Side-chain substitutions in a minibinder against a bacterial aldolase

The target is the bifunctional 4-hydroxy-2-oxoglutarate aldolase/2-dehydro-3-deoxy-phosphogluconate aldolase of an Oscillospiraceae bacterium, and the binder is a helical protein of 92 residues.

Target sequence: MNKIINTIEKESLIAIMRGVPDDKCLKVAKAIIDGGVKILEVAFNPSDPDTIQKTSKIIRDIKNEFGDNILVGAGTVIYEDYLVAAYESGAEFIYSPDTDADIIRLTKKLGLVSIPGAITPTECKQALKAGADIIKLFPTTENDLGYIVNISRPLSHMKFICTGGVNLDTIEKFLSIGAIGLGTGISIIRPDLVESDNYQEITNLAKKHVDIIKEFKENH

Starting binder sequence: SEEKLRRLQKIYEKYAKKMTEALKLIFAAKKAEDMAKRMIRVAVKLVYDGTDIDDVEGFLKRGAKRVKNLEIRKKVEKVFDELVEEFREEFG

Predicted structure:
Amino acid sequence: MNKIINTIEKESLIAIMRGVPDDKCLKVAKAIIDGGVKILEVAFNPSDPDTIQKTSKIIRDIKNEFGDNILVGAGTVIYEDYLVAAYESGAEFIYSPDTDADIIRLTKKLGLVSIPGAITPTECKQALKAGADIIKLFPTTENDLGYIVNISRPLSHMKFICTGGVNLDTIEKFLSIGAIGLGTGISIIRPDLVESDNYQEITNLAKKHVDIIKEFKENH
Amino acid sequence: SEEKLRRLQKIYEKYAKKMTEALKLIFAAKKAEDMAKRMIRVAVKLVYDGTDIDDVEGFLKRGAKRVKNLEIRKKVEKVFDELVEEFREEFG
């Protein structure tokens, strides 16, 4: 049984680091770890011509600083050069917004956990056929719960994480329909809190999300 | 004196920017070299692990297209083509 997949299923929460200034990333990572978050995605930025160098360094720095206290993956891995950079930086899982069979297959050949984006039965099936470990249902909203159930029912072997619309008010709704986990960014890593260096409130938000998931699992 | 300094600062900014543009190709080549070497390391690992050489070729071709400068891309593609030919001769 894959140890990384087990951790993802156990914790059921992936914090998404997107758009955090490079010099604040370690402090943000520490803040979410202090709140009980165990899984972090660091996103590439396709608009930034230096994203490979910057994102690779952030991943390495977080792993060096926090070691086994955080499971670190790479996000927005939509190109081969991003995937190679993520692999060499020590990313342990690969998160993407899209269904790209070439990226999924290469991810698996590199021994990494593959979590590609999909939102239709065809995309989900294509991702699974290419070897995806978990499906990132993306983008989701709480208004689409019926749609998600209808996709997942005929694909009963599919493990999925909902990303999009995930916050303190929606966590239980997504878990109730069978998601094994959730991805969320700004609900925990709020841009205004990062800008004002309010890491204690980021820790508080992280703890609230973790606590809701723990309570849900204890009652089910 | 302060006006002279403002005028010289504008001149500096103009020509600092022109120098960056003049050397842009060299910086692009260095970035491409770094990425291409990482891709070569991955290609070697894939061959060692028994990956079909046609799949390794596809990986290298898709990665090379990430190099935006056409002249640099063509040089990277040539080296990758030679690498694939070597893989086929040794392990094909």
């Amino acid at each position: 049984m894959n140890k990384i997949i087990n951790t993802i299923e156990k914790e059921s929460l992936i914090a998404i680091m997107r758009g955090v200034p490079d010099d604040k990333c370690l402090k943000v990572a520490k803040a979410i770890i202090d709140g009980g978050v165990k899984i972090l995605e660091v996103a590439f930025n396709p608009s930034d011509p230096d994203t490979i160098q910057k994102t690779s360094k952030i991943i390495r720095d977080i792993k060096n600083e926090f070691g086994d206290n955080i499971l670190v993956g790479a996000g927005t891995v939509i190109y081969e050069d991003y995937l190679v950079a993520a692999y060499e930086s020590g990313a342990e899982f690969i998160y993407s917004p899209d269904t790209d069979a070439d990226i999924i297959r290469l991810t698996k050949k590199l021994g990494l956990v593959s979590i590609p984006g999909a939102i239709t039965p065809t995309e989900c099936k294509q991702a699974l056929k290419a070897g995806a470990d978990i499906i990132k249902l993306f983008p989701t909203t709480e208004n689409d719960l019926g749609y998600i159930v209808n996709i997942s029912r005929p694909l009963s072997h599919m493990k999925f994480i909902c990303t999009g619309g995930v916050n303190l008010d929606t966590i239980e709704k997504f878990l109730s329909i069978g998601a094994i986990g959730l991805g969320t960014g700004i609900s925990i890593i709020r841009p205004d809190l990062v800008e004002s260096d309010n890491y204690q409130e980021i820790t508080n938000l992280a703890k609230k999300h973790v606590d809701i998931i723990k309570e849900f699992k204890e009652n089910h | 004196s302060e006006e002279k300094l403002r005028r010289l600062q504008k001149i500096y900014e103009k020509y600092a920017k022109k120098m960056t543009e003049a050397l842009k190709l060299i910086f692009a080549a260095k970035k491409a070299e770094d990425m291409a070497k990482r891709m070569i390391r991955v290609a070697v690992k894939l061959v060692y692990d028994g990956t079909d050489i046609d799949d390794v070729e596809g990986f290298l071709k898709r990665g090379a297209k990430r190099v935006k400068n056409l002249e640099i891309r063509k040089k990277v593609e040539k080296v990758f083509d030679e690498l694939v030919e070597e893989f086929r001769e040794e392990f094909g």

The site is a mostly helical surface of the target. Its nonpolar portion includes Val84, Tyr87, Leu106 and Leu110, and around these lie Tyr79, the basic Lys109 and the acidic Asp50, Glu80, Asp81, Glu88 and Asp102. The binder faces it with helices 2 and 3 and the loop between them. All structures and changes in binding described here come from computation, and none has been checked by experiment. Each round is compared with the parent sequence, meaning the best design up to that point.

Round 1. Arg38Asn, in binder helix 2, is predicted to be harmful. The arginine packs against target Glu88 and forms a salt bridge with it, but also lies near the like charge of target Arg60. Asparagine keeps the packing and gives up the attraction and the repulsion together. Because these changes pull in opposite directions, the contacts alone do not settle the cause of the loss. The parent sequence is unchanged.

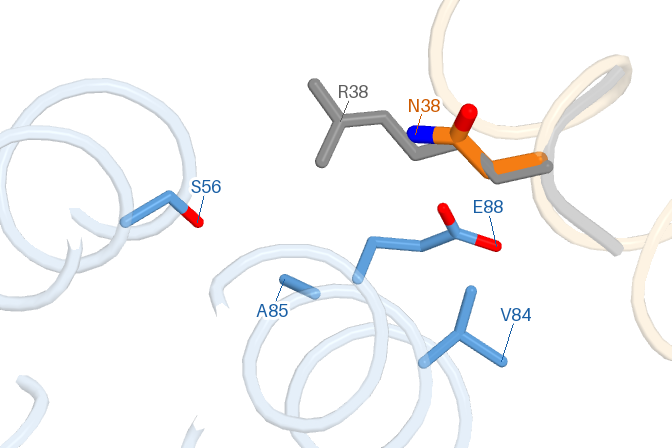
Arg38Asn beside target Ser56, Val84, Ala85 and Glu88, with the old side chain in gray, the new one in orange and the target's residues in blue. Here and below, any dashes link polar atoms that lie close in one sampled model; the text follows the consensus of the predictions, so the two can differ.

Round 2. Lys45Tyr + Leu46Glu + Arg62Asn gives a large predicted loss. In the parent, binder Lys45 lies against target Tyr87 and Leu110, and binder Leu46 against target Leu106 and Lys109. From helix 3, Arg62 forms salt bridges with target Glu80 and Asp102. The variant has no reliably modelled binding position, so its contacts cannot be read. Placing an acid beside a leucine and removing a cation from between acids are both plausible costs, but the substitutions cannot be judged separately. None is kept.

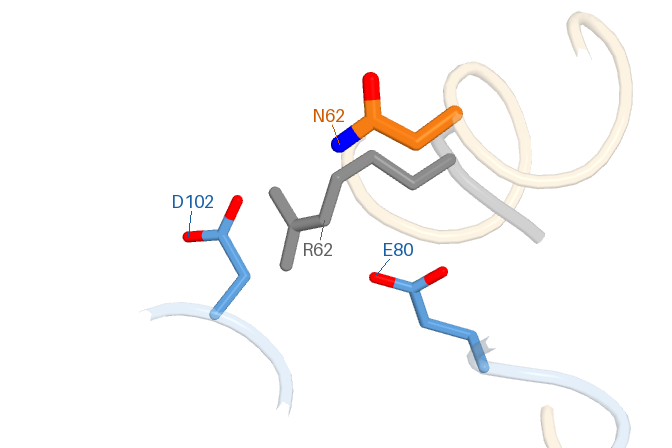
Arg62Asn near target Glu80 and Asp102, with the variant superimposed on the parent's pose.

Round 3. For Phe27Met + Arg38Gly + Phe59Ile, the predicted effect is positive. Binder position 27, in a loop, has no steady contact with the target before or after. Gly38 loses the salt bridge to target Glu88, escapes target Arg60 and only grazes target Val84 and Glu88. In helix 3, Phe59 spreads over target Glu80, Val84 and Leu106, whereas the smaller isoleucine rests on Leu106 alone. Binder Leu46 also leaves target Leu106, and binder Asp55 loses its salt bridge to target Lys109.

Smaller side chains may let the helices settle more comfortably, but the lost contacts do not themselves explain a gain, and no one substitution can be credited. The result does suggest that the salt bridge from position 38 is dispensable, at least in this combination. The variant becomes the parent sequence.

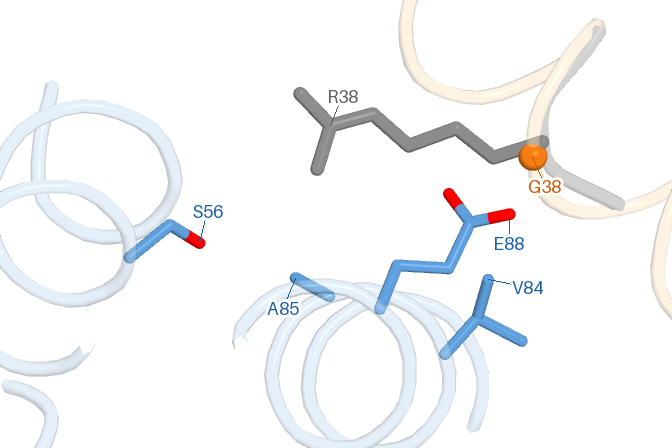
Arg38Gly with target Ser56, Val84, Ala85 and Glu88.

Round 4. Glu85Lys is predicted to be neutral. This position in binder helix 4 makes no lasting contact with the target as either residue, which probably explains why even a reversal of charge matters so little. The parent keeps its glutamate.

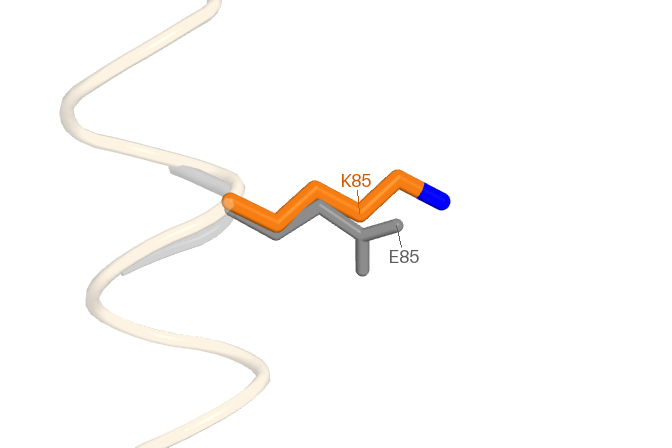
Glu85Lys in the binder, with no target residue near enough to be drawn.

Round 5. Arg66Leu, in binder helix 3, is predicted to be strongly deleterious. Arginine packs against target Tyr79 and Asp81 and pairs its charge with Asp81. Leucine still touches these residues and adds target Glu80, but it cannot form a salt bridge. Elsewhere, binder Met39 loses its hold on target Val84. The likely lesson is that nonpolar contact with acidic side chains is a poor replacement for a complementary charge. Arg66 stays.

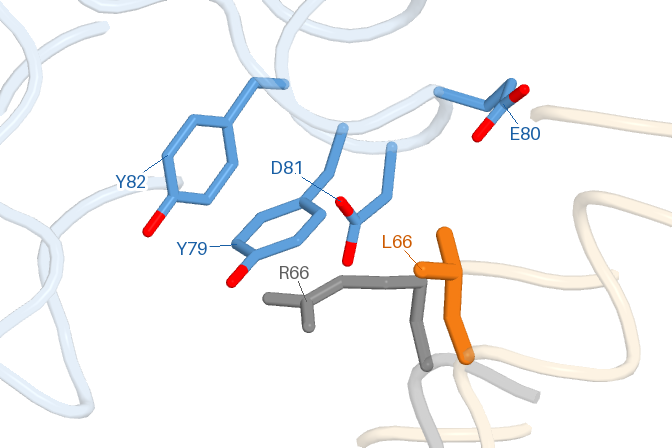
Arg66Leu among target Tyr79, Glu80, Asp81 and Tyr82.

Round 6. A large loss is predicted for Lys45Gln + Asp49Glu + Arg66Thr. Binder Asp49, in helix 2, only brushes target Lys109 in the parent, while Lys45 covers target Tyr87 and Leu110 and Arg66 pairs with target Asp81. No dependable complex emerges for the variant. Threonine's lack of charge fits the result of round 5, although the other substitutions may contribute. The parent sequence stands.

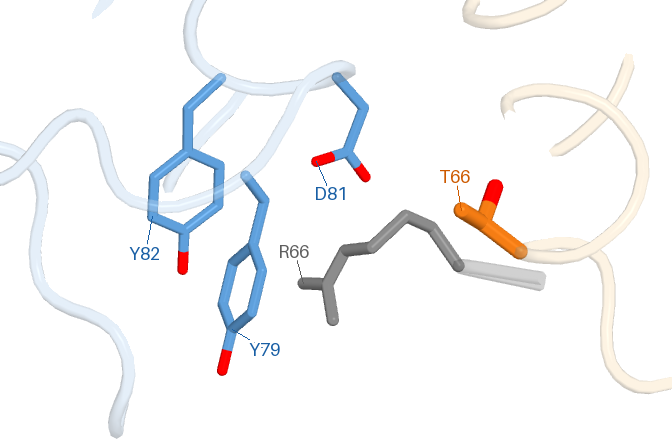
Arg66Thr near target Tyr79, Asp81 and Tyr82.

Round 7. Leu46Phe + Ile59Val + Arg66Glu is predicted to be very harmful. The set enlarges the binder residue that lies on target Lys109, shortens the one on target Leu106 and puts a negative charge where arginine meets target Asp81. The placement of this variant is too uncertain to yield contacts. Repulsion between binder Glu66 and target Asp81 is a reasonable suspect, so little can be concluded about the nonpolar substitutions. All three are discarded.

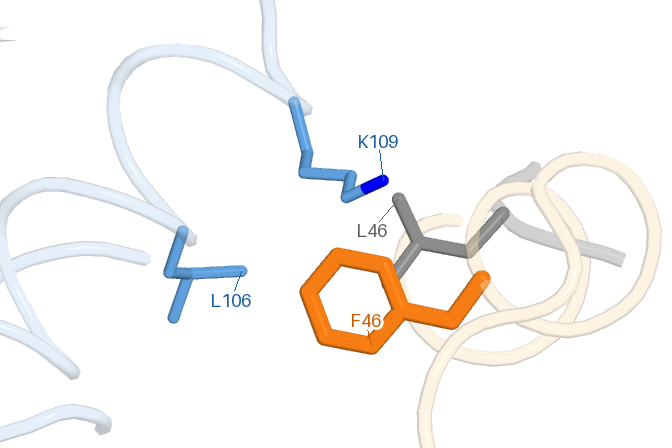
Leu46Phe beside target Leu106 and Lys109.

Round 8. The predicted effect of Lys31Arg + Asp49Thr + Arg66Gln is negative. In binder helix 2, Lys31 forms a hydrogen bond to the backbone of target Pro49 and a salt bridge with target Asp50. Arginine preserves these and adds packing against the same residues. Binder Thr49 gives up the faint contact with target Lys109, and Gln66 stays against target Tyr79 and Asp81 without the salt bridge. That missing charge pair may again be the main cost, and any benefit from Arg31 is hidden in the combined result. The parent is retained.

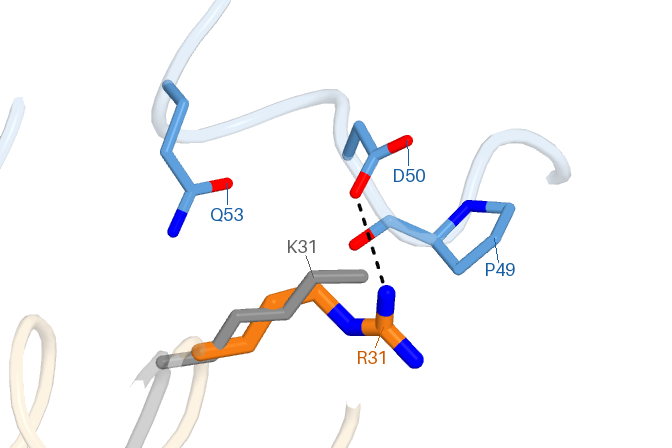
Lys31Arg with target Pro49, Asp50 and Gln53.

Round 9. Met39Glu, in binder helix 2, brings a large predicted loss. Methionine packs on target Val84, and with glutamate in its place the binder no longer takes up a well-defined position. A carboxylate here would probably have to shed water against a nonpolar side chain, with the like charges of target Glu80 and Asp81 nearby. Met39 is kept.

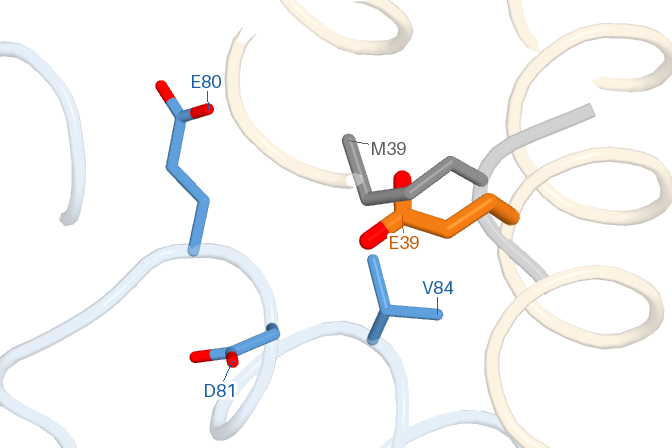
Met39Glu near target Glu80, Asp81 and Val84.

Round 10. Arg41Asp + Lys45Glu + Arg62Val is predicted to be highly deleterious. The parent's Arg41, in helix 2, forms a salt bridge with target Glu88, its Lys45 lies on target Tyr87 and Leu110, and its Arg62 pairs with target Glu80 and Asp102. The variant cannot be placed with confidence. Trading three cations for two acids and a valine plausibly works against so acidic a site, though the share of each substitution is unknown. The parent sequence does not change.

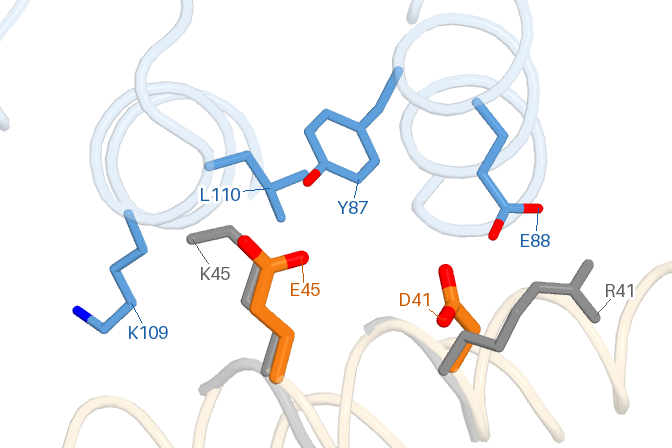
Lys45Glu and Arg41Asp near target Tyr87, Glu88, Lys109 and Leu110, with the variant superimposed on the parent's pose.

Round 11. Leu83Ala is predicted to be harmless, though it offers no gain. Neither the leucine nor the smaller alanine at this position in binder helix 4 touches the target consistently, so the interface appears indifferent to the change. Leucine remains in the parent.

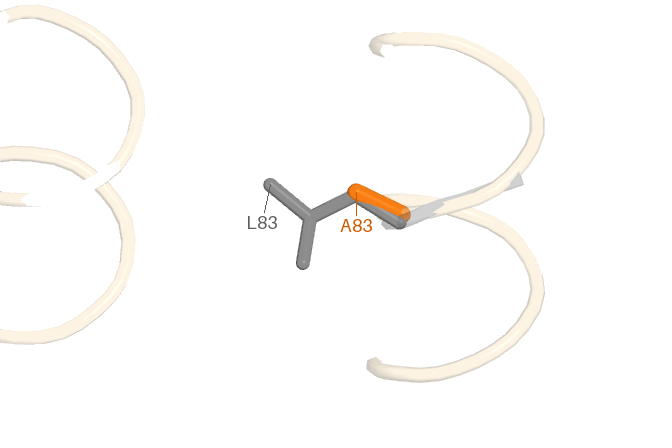
Leu83Ala in the binder, with no target residue within drawing range.

Round 12. Leu25Gly gives a large predicted gain. The residue lies in a binder loop and has no steady contact with the target in either form, so the contacts do not explain the result. Glycine can adopt backbone angles that are unfavorable for other residues, and it might ease the turn that leads into helix 2, but this is conjecture. The substitution is carried forward in the new parent sequence.

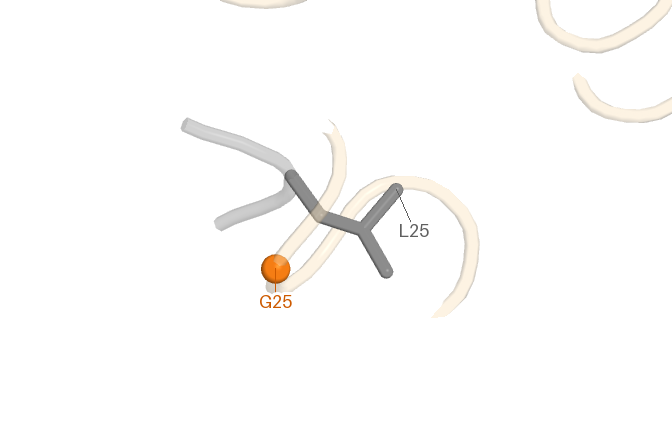
Leu25Gly, with the old binder superimposed on the new pose and no target residue close enough to show.

Round 13. Lys45Tyr, now on its own, is predicted to be very harmful. The binder's lysine packs against target Tyr87 and Leu110, while tyrosine keeps only Leu110. Lysine has a long, flexible hydrocarbon stem that can lie along a nonpolar surface and leave its charged tip in water. A rigid ring probably cannot follow the same path, and the loss of positive charge may add to the cost. Lys45 is retained.

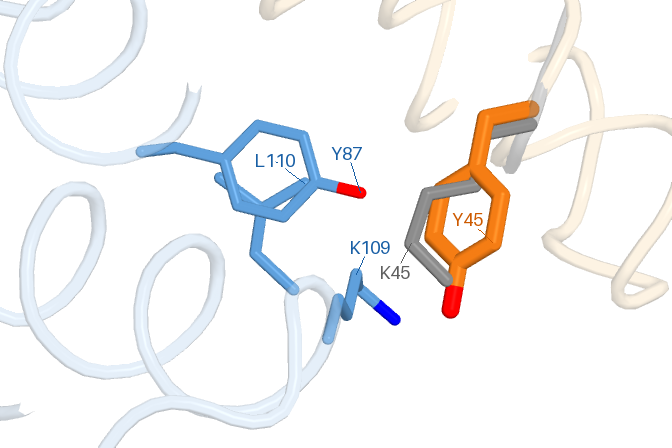
Lys45Tyr beside target Tyr87, Lys109 and Leu110.

Round 14. For Gly38Arg + Met39Asn + Asp55Glu, the predicted effect is strongly negative. The restored binder Arg38 packs against target Ala85 and Glu88 without regaining its salt bridge, and Asn39 scarcely reaches target Val84. In helix 3, Glu55 turns a marginal contact with target Lys109 into packing and a salt bridge. Meanwhile, binder Met35, Thr51 and Ile59 lose their packing on target Asp81, Lys109 and Leu106, respectively. The new charge pair apparently cannot make up for a looser fit across the interface, although the damage cannot be assigned to one substitution. The set is rejected.

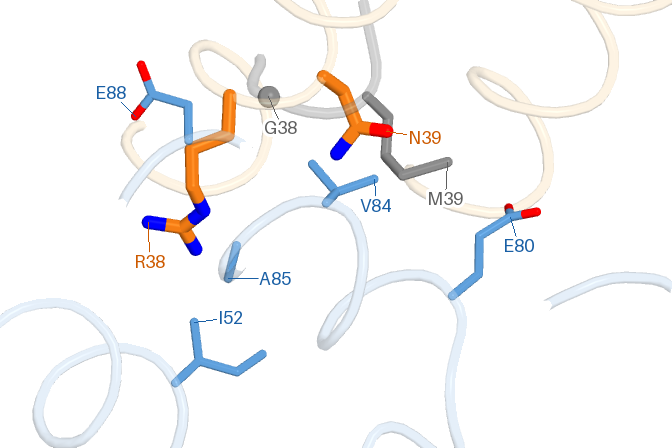
Gly38Arg and Met39Asn with target Ile52, Glu80, Val84, Ala85 and Glu88.

Round 15. Arg41Ile + Val42Leu + Arg66Ala results in a large predicted loss. In the parent, Val42 of helix 2 nestles among target Val84, Tyr87 and Leu110, while Arg41 and Arg66 pair with target Glu88 and Asp81. The model finds no convincing arrangement for the variant. Leucine may crowd the space that valine fills, but removing the arginines could be enough to account for the outcome. The parent stays as it is.

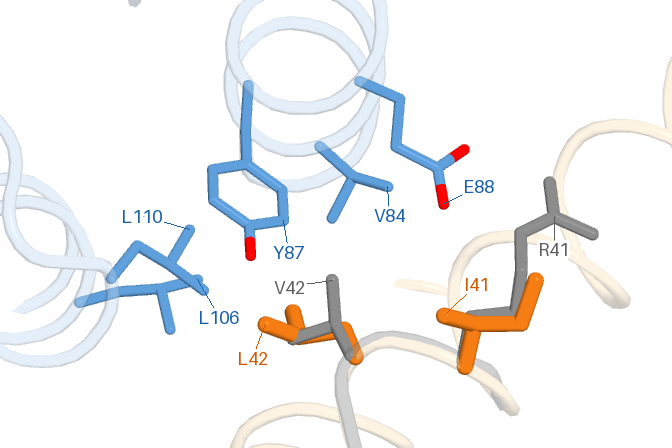
Val42Leu and Arg41Ile near target Val84, Tyr87, Glu88, Leu106 and Leu110, with the variant superimposed on the parent's pose.

Round 16. Lys45Ser is predicted to be severely deleterious. The binder shifts on the target, and Ser45 ends up against target Phe138 instead of Tyr87 and Leu110. Serine is presumably too short to cover the original patch. Together with round 13, this suggests that the position depends on lysine's combination of reach, flexibility and charge. The substitution is not adopted.

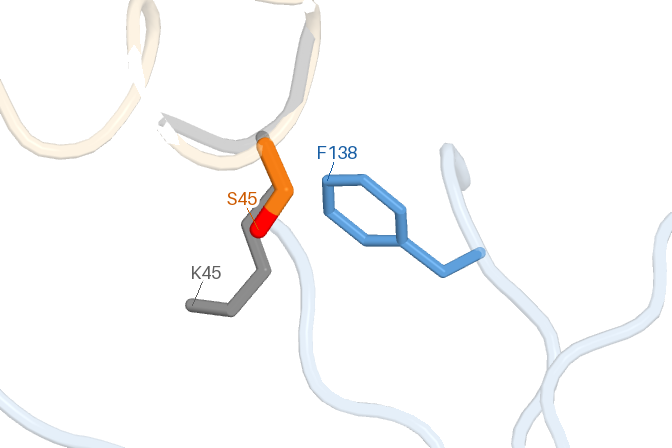
Lys45Ser near target Phe138, with the old binder superimposed on the new pose.

Round 17. A large loss is predicted for Arg62Tyr. The binder's arginine packs against target Glu80 and Asp102 and forms salt bridges with them, whereas the tyrosine variant has no trustworthy binding position. Tyrosine can donate a hydrogen bond, but its neutral ring cannot offset the negative charges, which is the probable difficulty. The parent keeps Arg62.

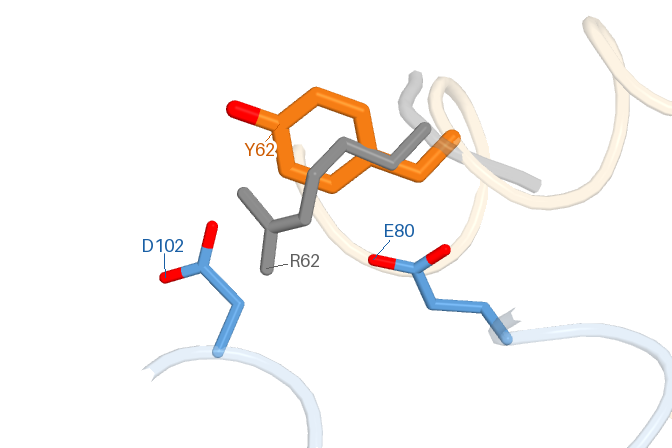
Arg62Tyr beside target Glu80 and Asp102.

Round 18. Arg62Lys is predicted to be neutral. Lysine maintains the salt bridges with target Glu80 and Asp102 and the packing on Glu80. It loses the packing on Asp102, while binder Leu46 regains contact with target Leu106. The contrast with tyrosine suggests that a positive charge on a long side chain matters more here than the particular shape of arginine. With no predicted advantage, the substitution is not carried forward.

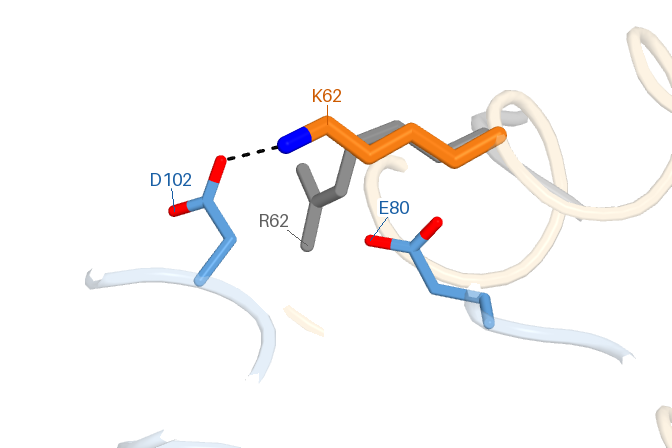
Arg62Lys beside target Glu80 and Asp102.

The best design overall is the parent sequence from round 12, which differs from the start by Leu25Gly + Phe27Met + Arg38Gly + Phe59Ile. It is predicted to bind much better than the starting binder, and its interface is modelled with confidence.

Final binder sequence: SEEKLRRLQKIYEKYAKKMTEALKGIMAAKKAEDMAKGMIRVAVKLVYDGTDIDDVEGILKRGAKRVKNLEIRKKVEKVFDELVEEFREEFG

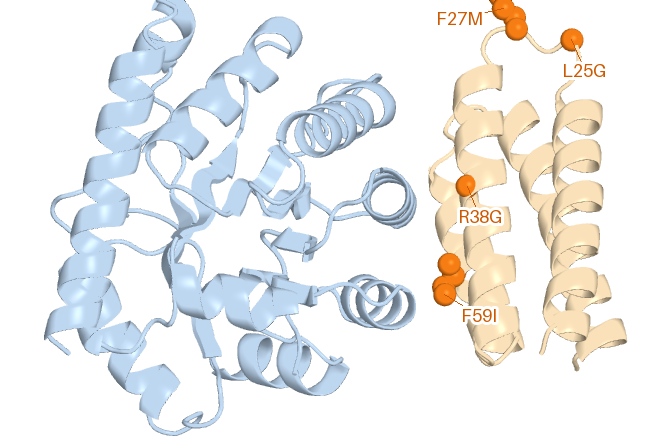
The whole final complex, with the target in pale blue, the binder in pale orange and the side chains that differ from the start as orange spheres.

For this target, the predictions favor a nonpolar center bordered by long, positively charged side chains. At the center, binder Met39 and Val42 cover target Val84, with Val42 also meeting Tyr87 and Leu110, and binder Ile59 rests on target Leu106. Binder Lys45 lies along target Tyr87 and Leu110, where neither tyrosine nor serine can replace it. At the border, binder position 62 needs arginine or lysine for target Glu80 and Asp102, and position 66 is best left as arginine for target Tyr79 and Asp81. Binder Lys31 and Arg41 pair with target Asp50 and Glu88, Met35 packs on target Asp81, and Leu46 and Thr51 pack on target Lys109, although none of these binder positions is tested alone.

The predictions argue against an acid at binder position 39, against replacing Lys45 with a ring or a short side chain, and against removing the positive charge at 62 or 66. They favor glycine at loop position 25, for reasons the contacts do not reveal, and support Met27, Gly38 and Ile59 only as a group. Additional contacts are no assurance of better predicted binding when they come at the expense of the central packing or the salt bridges from helix 3.